The target was a SUKH-3 domain-containing protein from Actinomycetes. Its binding site combined strand residues, including F64, S67, V69, E107 and D108, with loop residues such as R65, F104, D123, A124 and F149, offering both hydrophobic and charged surfaces.

Target sequence: MNDNRERPAIRRLRDSLTGVRRFEAGPMDLADACSQYSEAGYEVTPQIRTFLGDYGELTVTWMFRQSEVELTTSVEQALEFPARNVRIYAKRIGQPVLPVGIVFSTEDCVLLAENGDILIGGDAGIQRVANGFAEAVQALITGNWDKTFF

The starting design was a helical minibinder of 68 residues: SDIRALAPGKPPEEVEDVVRRLRRTVARLRAAGRGDDEIVDHLVLRFGYDFVPVDEDELVAALREEVA

Folding the sequences together gives this model.
Amino acid sequence: MNDNRERPAIRRLRDSLTGVRRFEAGPMDLADACSQYSEAGYEVTPQIRTFLGDYGELTVTWMFRQSEVELTTSVEQALEFPARNVRIYAKRIGQPVLPVGIVFSTEDCVLLAENGDILIGGDAGIQRVANGFAEAVQALITGNWDKTFF
Amino acid sequence: SDIRALAPGKPPEEVEDVVRRLRRTVARLRAAGRGDDEIVDHLVLRFGYDFVPVDEDELVAALREEVA
């Protein structure tokens, strides 16, 4: 059955991306997602509500060289990333950030900064990918962003 | 191929910091069960600007030695 309830932001993202192998979006229960963030100790701002409503519960896969890479905005997986590490990242970045996903092949946390930047953070360090999620996903697919570490 | 030779513009302490991060990343990905090819691809993806290879093949060869 074709789900006519696809969120407009998901449709726009799907249509704008190149190089995608798999693109799947699950249902977004925004009230439940916000409760999960609050329960994990994060402030539920209008920014995170908008992000979750637009892009939450998305899985995108692509090929980089010969490896399959996956990005997910699963709320459960994003909030499994250690909150202590997220606090360390916020301090280094110099602004509030929220975990909004996981990049599977890198096991890095996808971070949404207060200024709209999308970053990745993990054992390698912190890198700014792009300002805006759609731009960030495309940059991740191409493997082309400023690799300078914070 | 010595990965350190591919970072000629960096001070020695910065080179060693990058190598430590790189090796920590390899160890974690290996512990998570990732294969060598996937680990090398990940290192190319995240560490691409830390090194100045002639081409990608030179970088990949050096990274494979670090992963091995």

All structures and binding effects described here were computed, with no experimental measurements behind them. In each round, mutations were made in the template, meaning the best binder design up to that point, and the variant was compared with it.

Round 1 combined R21Q in the first helix with R46H in the second and gave a much poorer predicted binder. Binder R21 had hydrogen-bonded to the backbone of target A124, while R46 had formed a salt bridge with target D108 and hydrogen bonds with G125 and Q127. The variant could not be placed reliably on the target, perhaps because both replacements were shorter and largely uncharged.

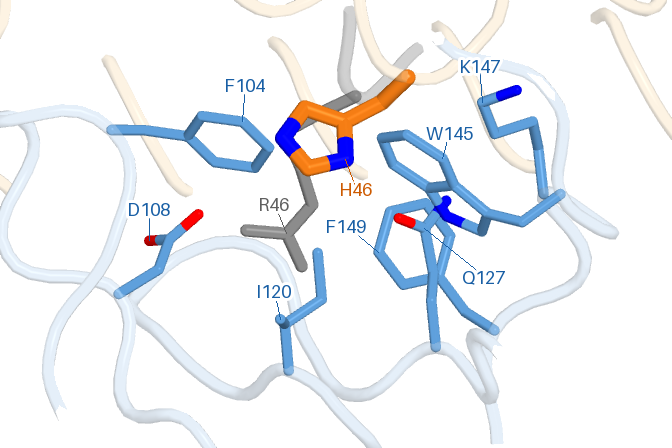
R46H near target D108, I120 and Q127, with the old side chain in gray, the new one in orange and target residues in blue. In every panel, a dashed line is a polar contact in that particular model; the text counts only contacts that most of the models share.

In round 2, R46S and F47V also produced a much poorer predicted binder. Serine lacked the reach and charge of arginine, and valine offered less surface than the ring that had rested on target A124 and F149. Again, no dependable binding arrangement emerged.

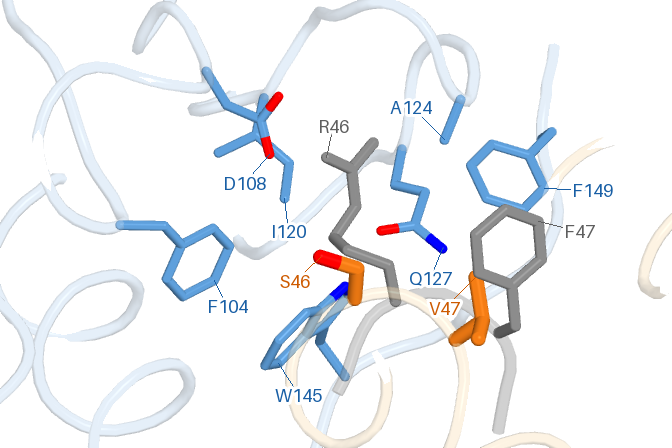
R46S and F47V beside target D108, A124, Q127 and F149.

Round 3 paired L45M with R46Y, and the predicted binder was poorer. Binder M45 still lay against target F64 and W145. Y46 packed on target F104 and hydrogen-bonded to D108, but a neutral tyrosine could not reproduce the salt bridge, a plausible cost. The starting design remained the template.

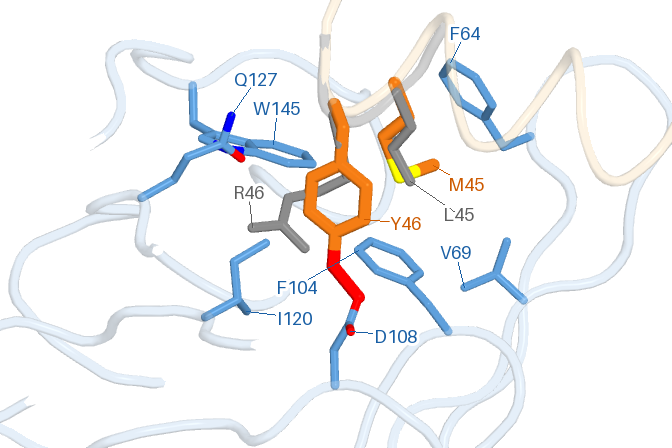
L45M and R46Y among target F64, F104, D108 and W145.

With R34K and Y49W, round 4 yielded a better predicted binder, which became the template. Binder position 34, in a loop, gave up its salt bridge with target E107, and W49 had no persistent contact where tyrosine had met target K147. Binder L29 gained packing against target T106, but the contacts did not really explain the improvement.

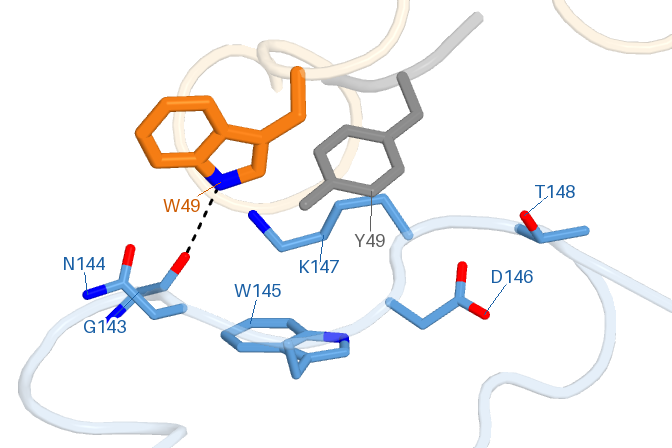
Y49W near target W145, D146 and K147.

Round 5 introduced E38S and D41E in the second helix, making a much poorer predicted binder. Binder D41 had formed a salt bridge with target R65 and hydrogen bonds to the Q66 backbone and to S67. E41 kept the salt bridge but lost the hydrogen bonds, while S38 lost the glutamate's faint contact with target S67. Either mutation could have disturbed this polar network.

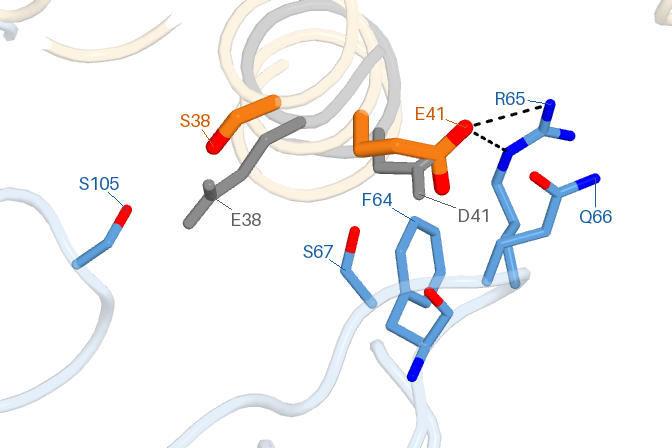
E38S and D41E beside target R65, Q66 and S67.

A32R and D50L, in round 6, made a better predicted binder and were carried forward. Where alanine had made no lasting contact, binder R32 reached from the first helix to hydrogen-bond with target S105 and T106 and form a salt bridge with E107. Binder L50 packed against target F149, whereas aspartate had only grazed K147. Both changes looked chemically suitable, and their contributions could not be separated.

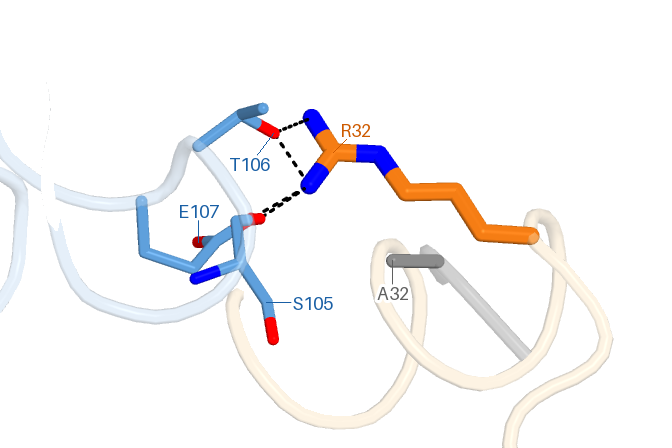
A32R alongside target S105, T106 and E107.

Round 7 tested R24K and R28S and returned a poorer predicted binder. In the template, both first-helix arginines formed salt bridges with target D123, and R28 formed another with E107. Neither replacement kept these, even though lysine retained the charge. Arginine's reach and broad hydrogen-bonding tip may have suited this acidic patch.

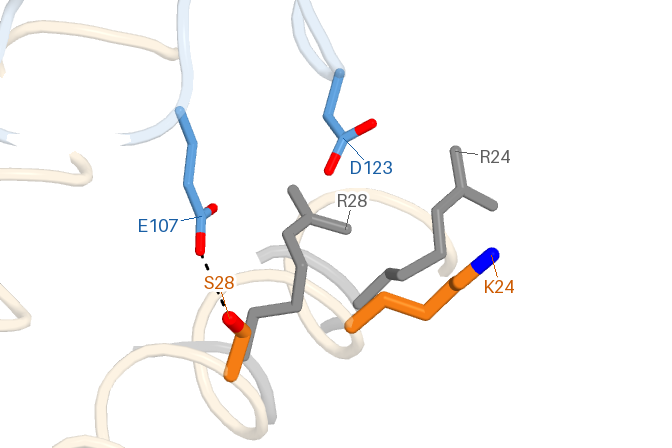
R24K and R28S facing target E107 and D123.

In round 8, T25S with H42L gave a better predicted binder and a new template. Binder position 25 only brushed target E107 and D123, before and after. Position 42 moved from histidine against target E107 to leucine against F104, a natural hydrophobic pairing. Binder R46 also shifted its packing from target I120 and A124 toward E107, so the gain may have involved a wider adjustment.

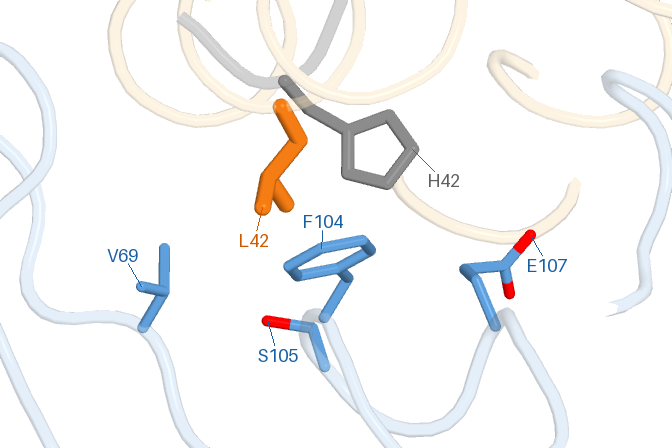
H42L near target V69, F104 and E107.

The round 9 variant, L45M with F47W, was a poorer predicted binder. Binder position 45 still packed on target F64, V69 and F104, and position 47 on D123 and A124. The unchanged partners left the decline unexplained, although the flexible methionine or the bulkier tryptophan may have fitted less well.

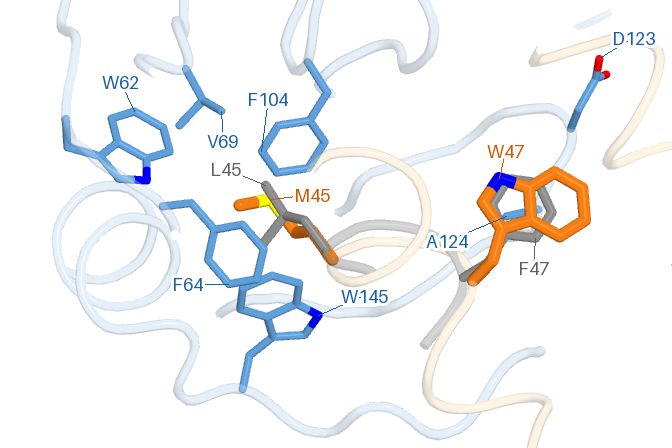
L45M and F47W among target F64, V69, F104, D123 and A124.

Round 10 coupled L42K with L45M, and the result was a much poorer predicted binder. Binder K42 still met target F104 but brought a charge to that hydrophobic contact. M45 traded target V69 for L140 and W145, and binder L50 lost target F149. The decline might have reflected the lysine, the rearranged packing or both.

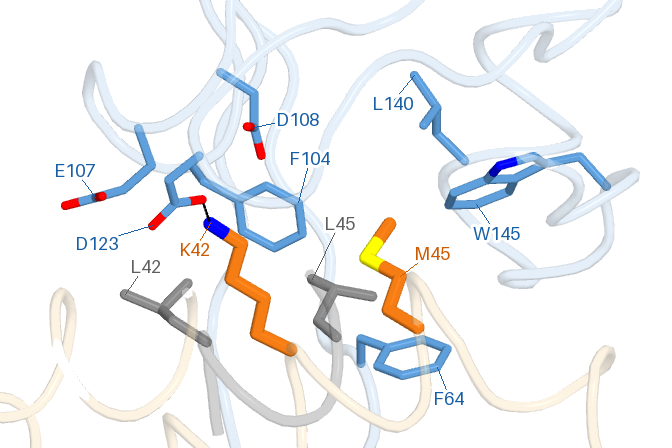
L42K and L45M near target F64, F104, L140 and W145.

D41G and L45H made the round 11 variant a much poorer predicted binder. Glycine, which also tends to destabilize helices, removed all the contacts of binder D41. The more polar H45 retained target V69 and F104 but lost F64. The binder shifted on the target, and its R21 and R24 lost their bonds to target D123.

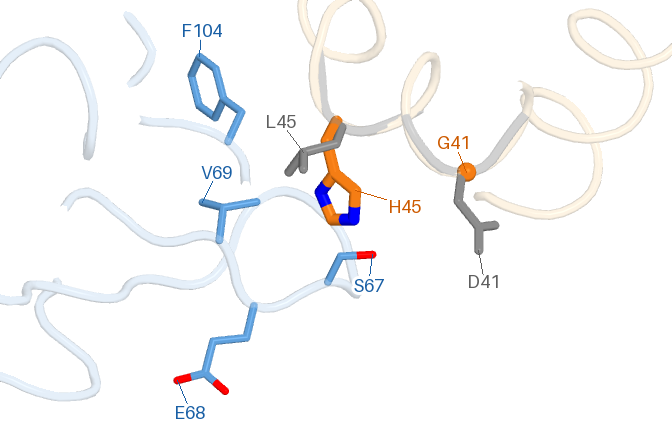
D41G and L45H near target S67, V69 and F104, with the old binder laid onto the new pose.

Round 12 brought E38S together with D41F for a much poorer predicted binder. Binder S38 made no stable contact. F41 packed against target F64, S67 and V69, but the salt bridge and hydrogen bonds were gone, and the binder again moved. Added hydrophobic contact apparently did not make up for the lost polar interactions.

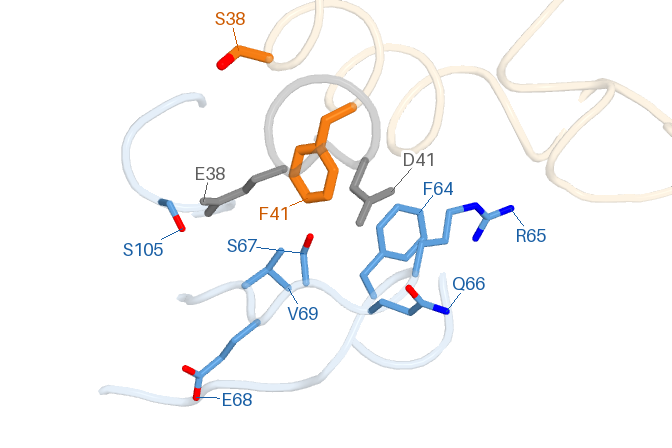
E38S and D41F beside target F64, R65, S67 and V69.

In round 13, L29F plus D41M was a much poorer predicted binder, with no trustworthy placement on the target. Methionine could not supply the carboxylate that had engaged target R65 and S67, and phenylalanine added bulk where binder L29 had rested on target E107.

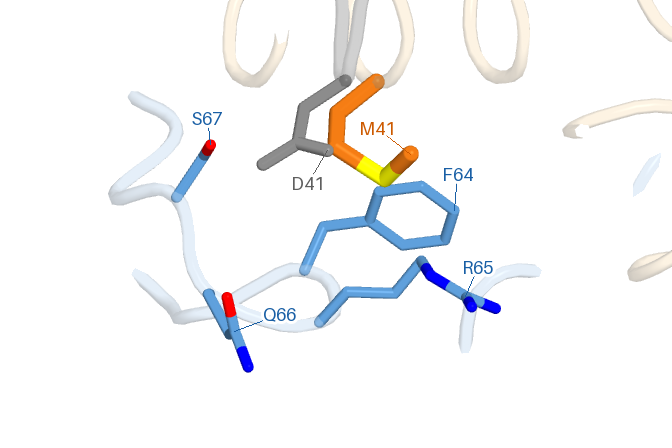
D41M near target R65, Q66 and S67.

Round 14, with R21E and K34H, likewise gave a much poorer predicted binder. Binder R21 had hydrogen-bonded to the backbone of target D123 and A124, whereas E21 lost those bonds and put a negative charge beside D123. Position 34 stayed in marginal contact with target S105, making the charge reversal the likelier cause.

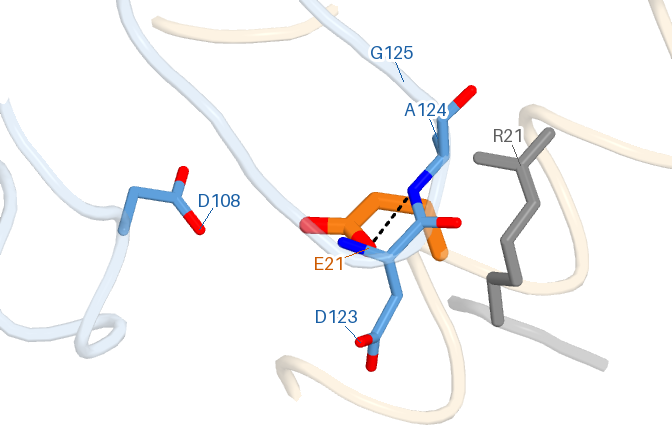
R21E next to target D123, A124 and G125.

R32A and D41E, in round 15, gave a comparable predicted binder, and the template was kept. Binder A32 lost the bonds to target T106 and E107, suggesting that R32 was not indispensable. This time E41 preserved both the salt bridge with target R65 and the hydrogen bonds to Q66 and S67. Glutamate could therefore serve here, which cast suspicion on its round 5 partner, E38S, although the templates differed.

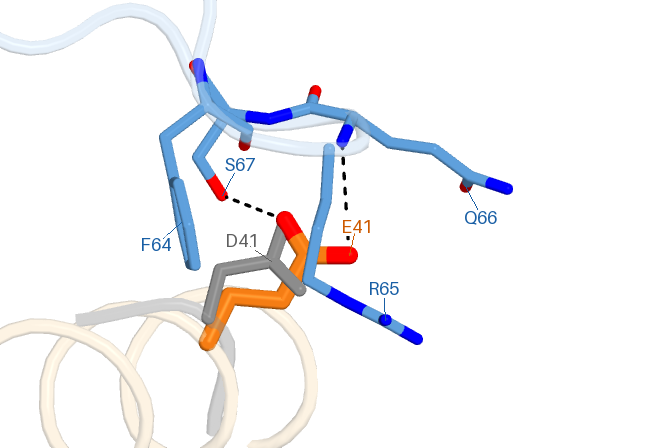
D41E beside target R65, Q66 and S67.

Round 16 combined R32N with K34P and produced a poorer predicted binder. Binder N32 lost the bonds to target T106 and E107, and P34 lost a slight contact with target S105. Since alanine had been tolerated at position 32 in the previous pair, proline's constraint on the loop or asparagine's weaker helix preference may have mattered more.

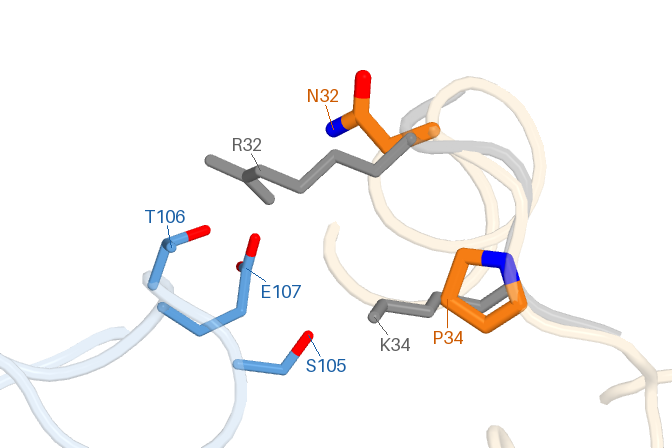
R32N and K34P near target S105, T106 and E107.

With L42S and E56L, round 17 gave a poorer predicted binder. The small, polar S42 no longer reached target F104, and L56, in the binder's third helix, could not keep the salt bridge with target R65. Either loss could have contributed.

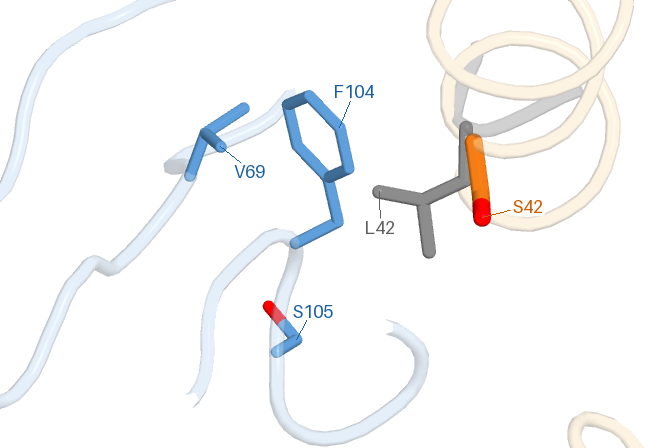
L42S near target V69, F104 and S105.

The round 18 pair, E38Q and F47L, made a much poorer predicted binder. Binder L47 merely skimmed target A124, where phenylalanine had covered both D123 and A124, and binder R21 and R24 lost their bonds to target D123. Position 38 had only weak contacts before and after, so any cost of removing its charge was not evident from them.

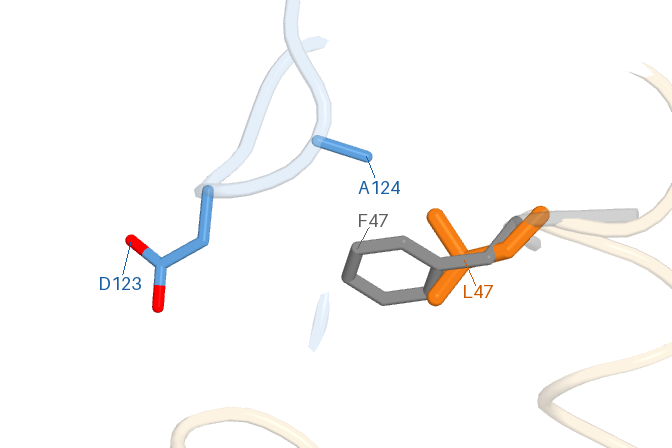
F47L beside target D123 and A124.

In round 19, R21L with F47L was a poorer predicted binder. Binder L21 packed on target D123 and A124 but could not hydrogen-bond to their backbone as arginine had, and L47 again made little contact. The milder decline than in round 18, which shared F47L, hinted that E38 mattered more than its contacts implied.

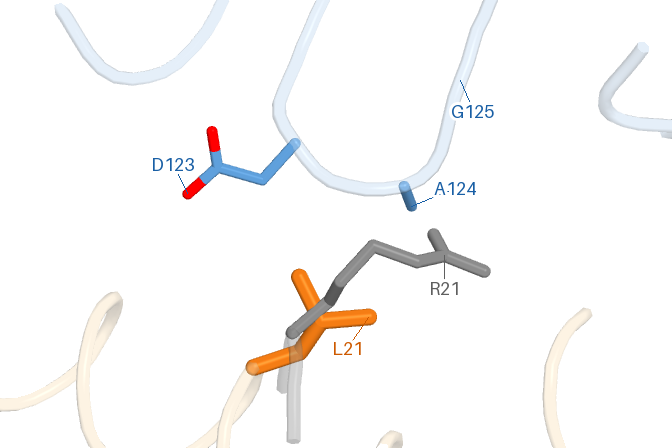
R21L near target D123, A124 and G125.

The best design overall was the round 8 template, carrying T25S, A32R, R34K, H42L, Y49W and D50L. It was a much better predicted binder than the start, with a confidently modelled interface.

Final sequence: SDIRALAPGKPPEEVEDVVRRLRRSVARLRARGKGDDEIVDLLVLRFGWLFVPVDEDELVAALREEVA

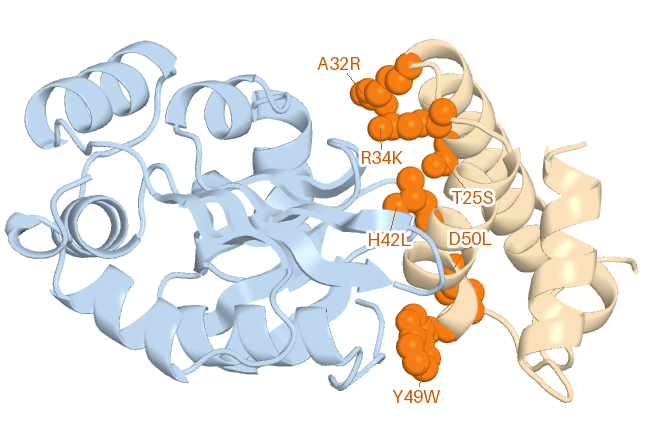
The final complex, with the target in pale blue, the binder in pale orange and side chains that differ from the start as orange spheres.

Although every mutation was tested in a pair, the predictions favored a consistent arrangement. Binder arginines at 21, 24, 28 and 46 engaged the target's acidic region around E107, D108 and D123, with R32 as an apparently optional addition. An acidic residue at binder position 41 met target R65, Q66 and S67, supported by the salt bridge from binder E56 to target R65. Binder L42, V44 and L45 covered the hydrophobic patch of target F64, V69 and F104, while binder F47 rested on target D123 and A124. In the final model, binder W49 and L50 both packed against target F149.

The predictions argued against a negative charge at binder position 21, a non-acidic residue at 41, lysine or serine at 42, and replacing L45, R46 or F47 with any of the alternatives tried. They also favored keeping E38, since every variant that changed it was a much poorer predicted binder, despite its slight contact with the target.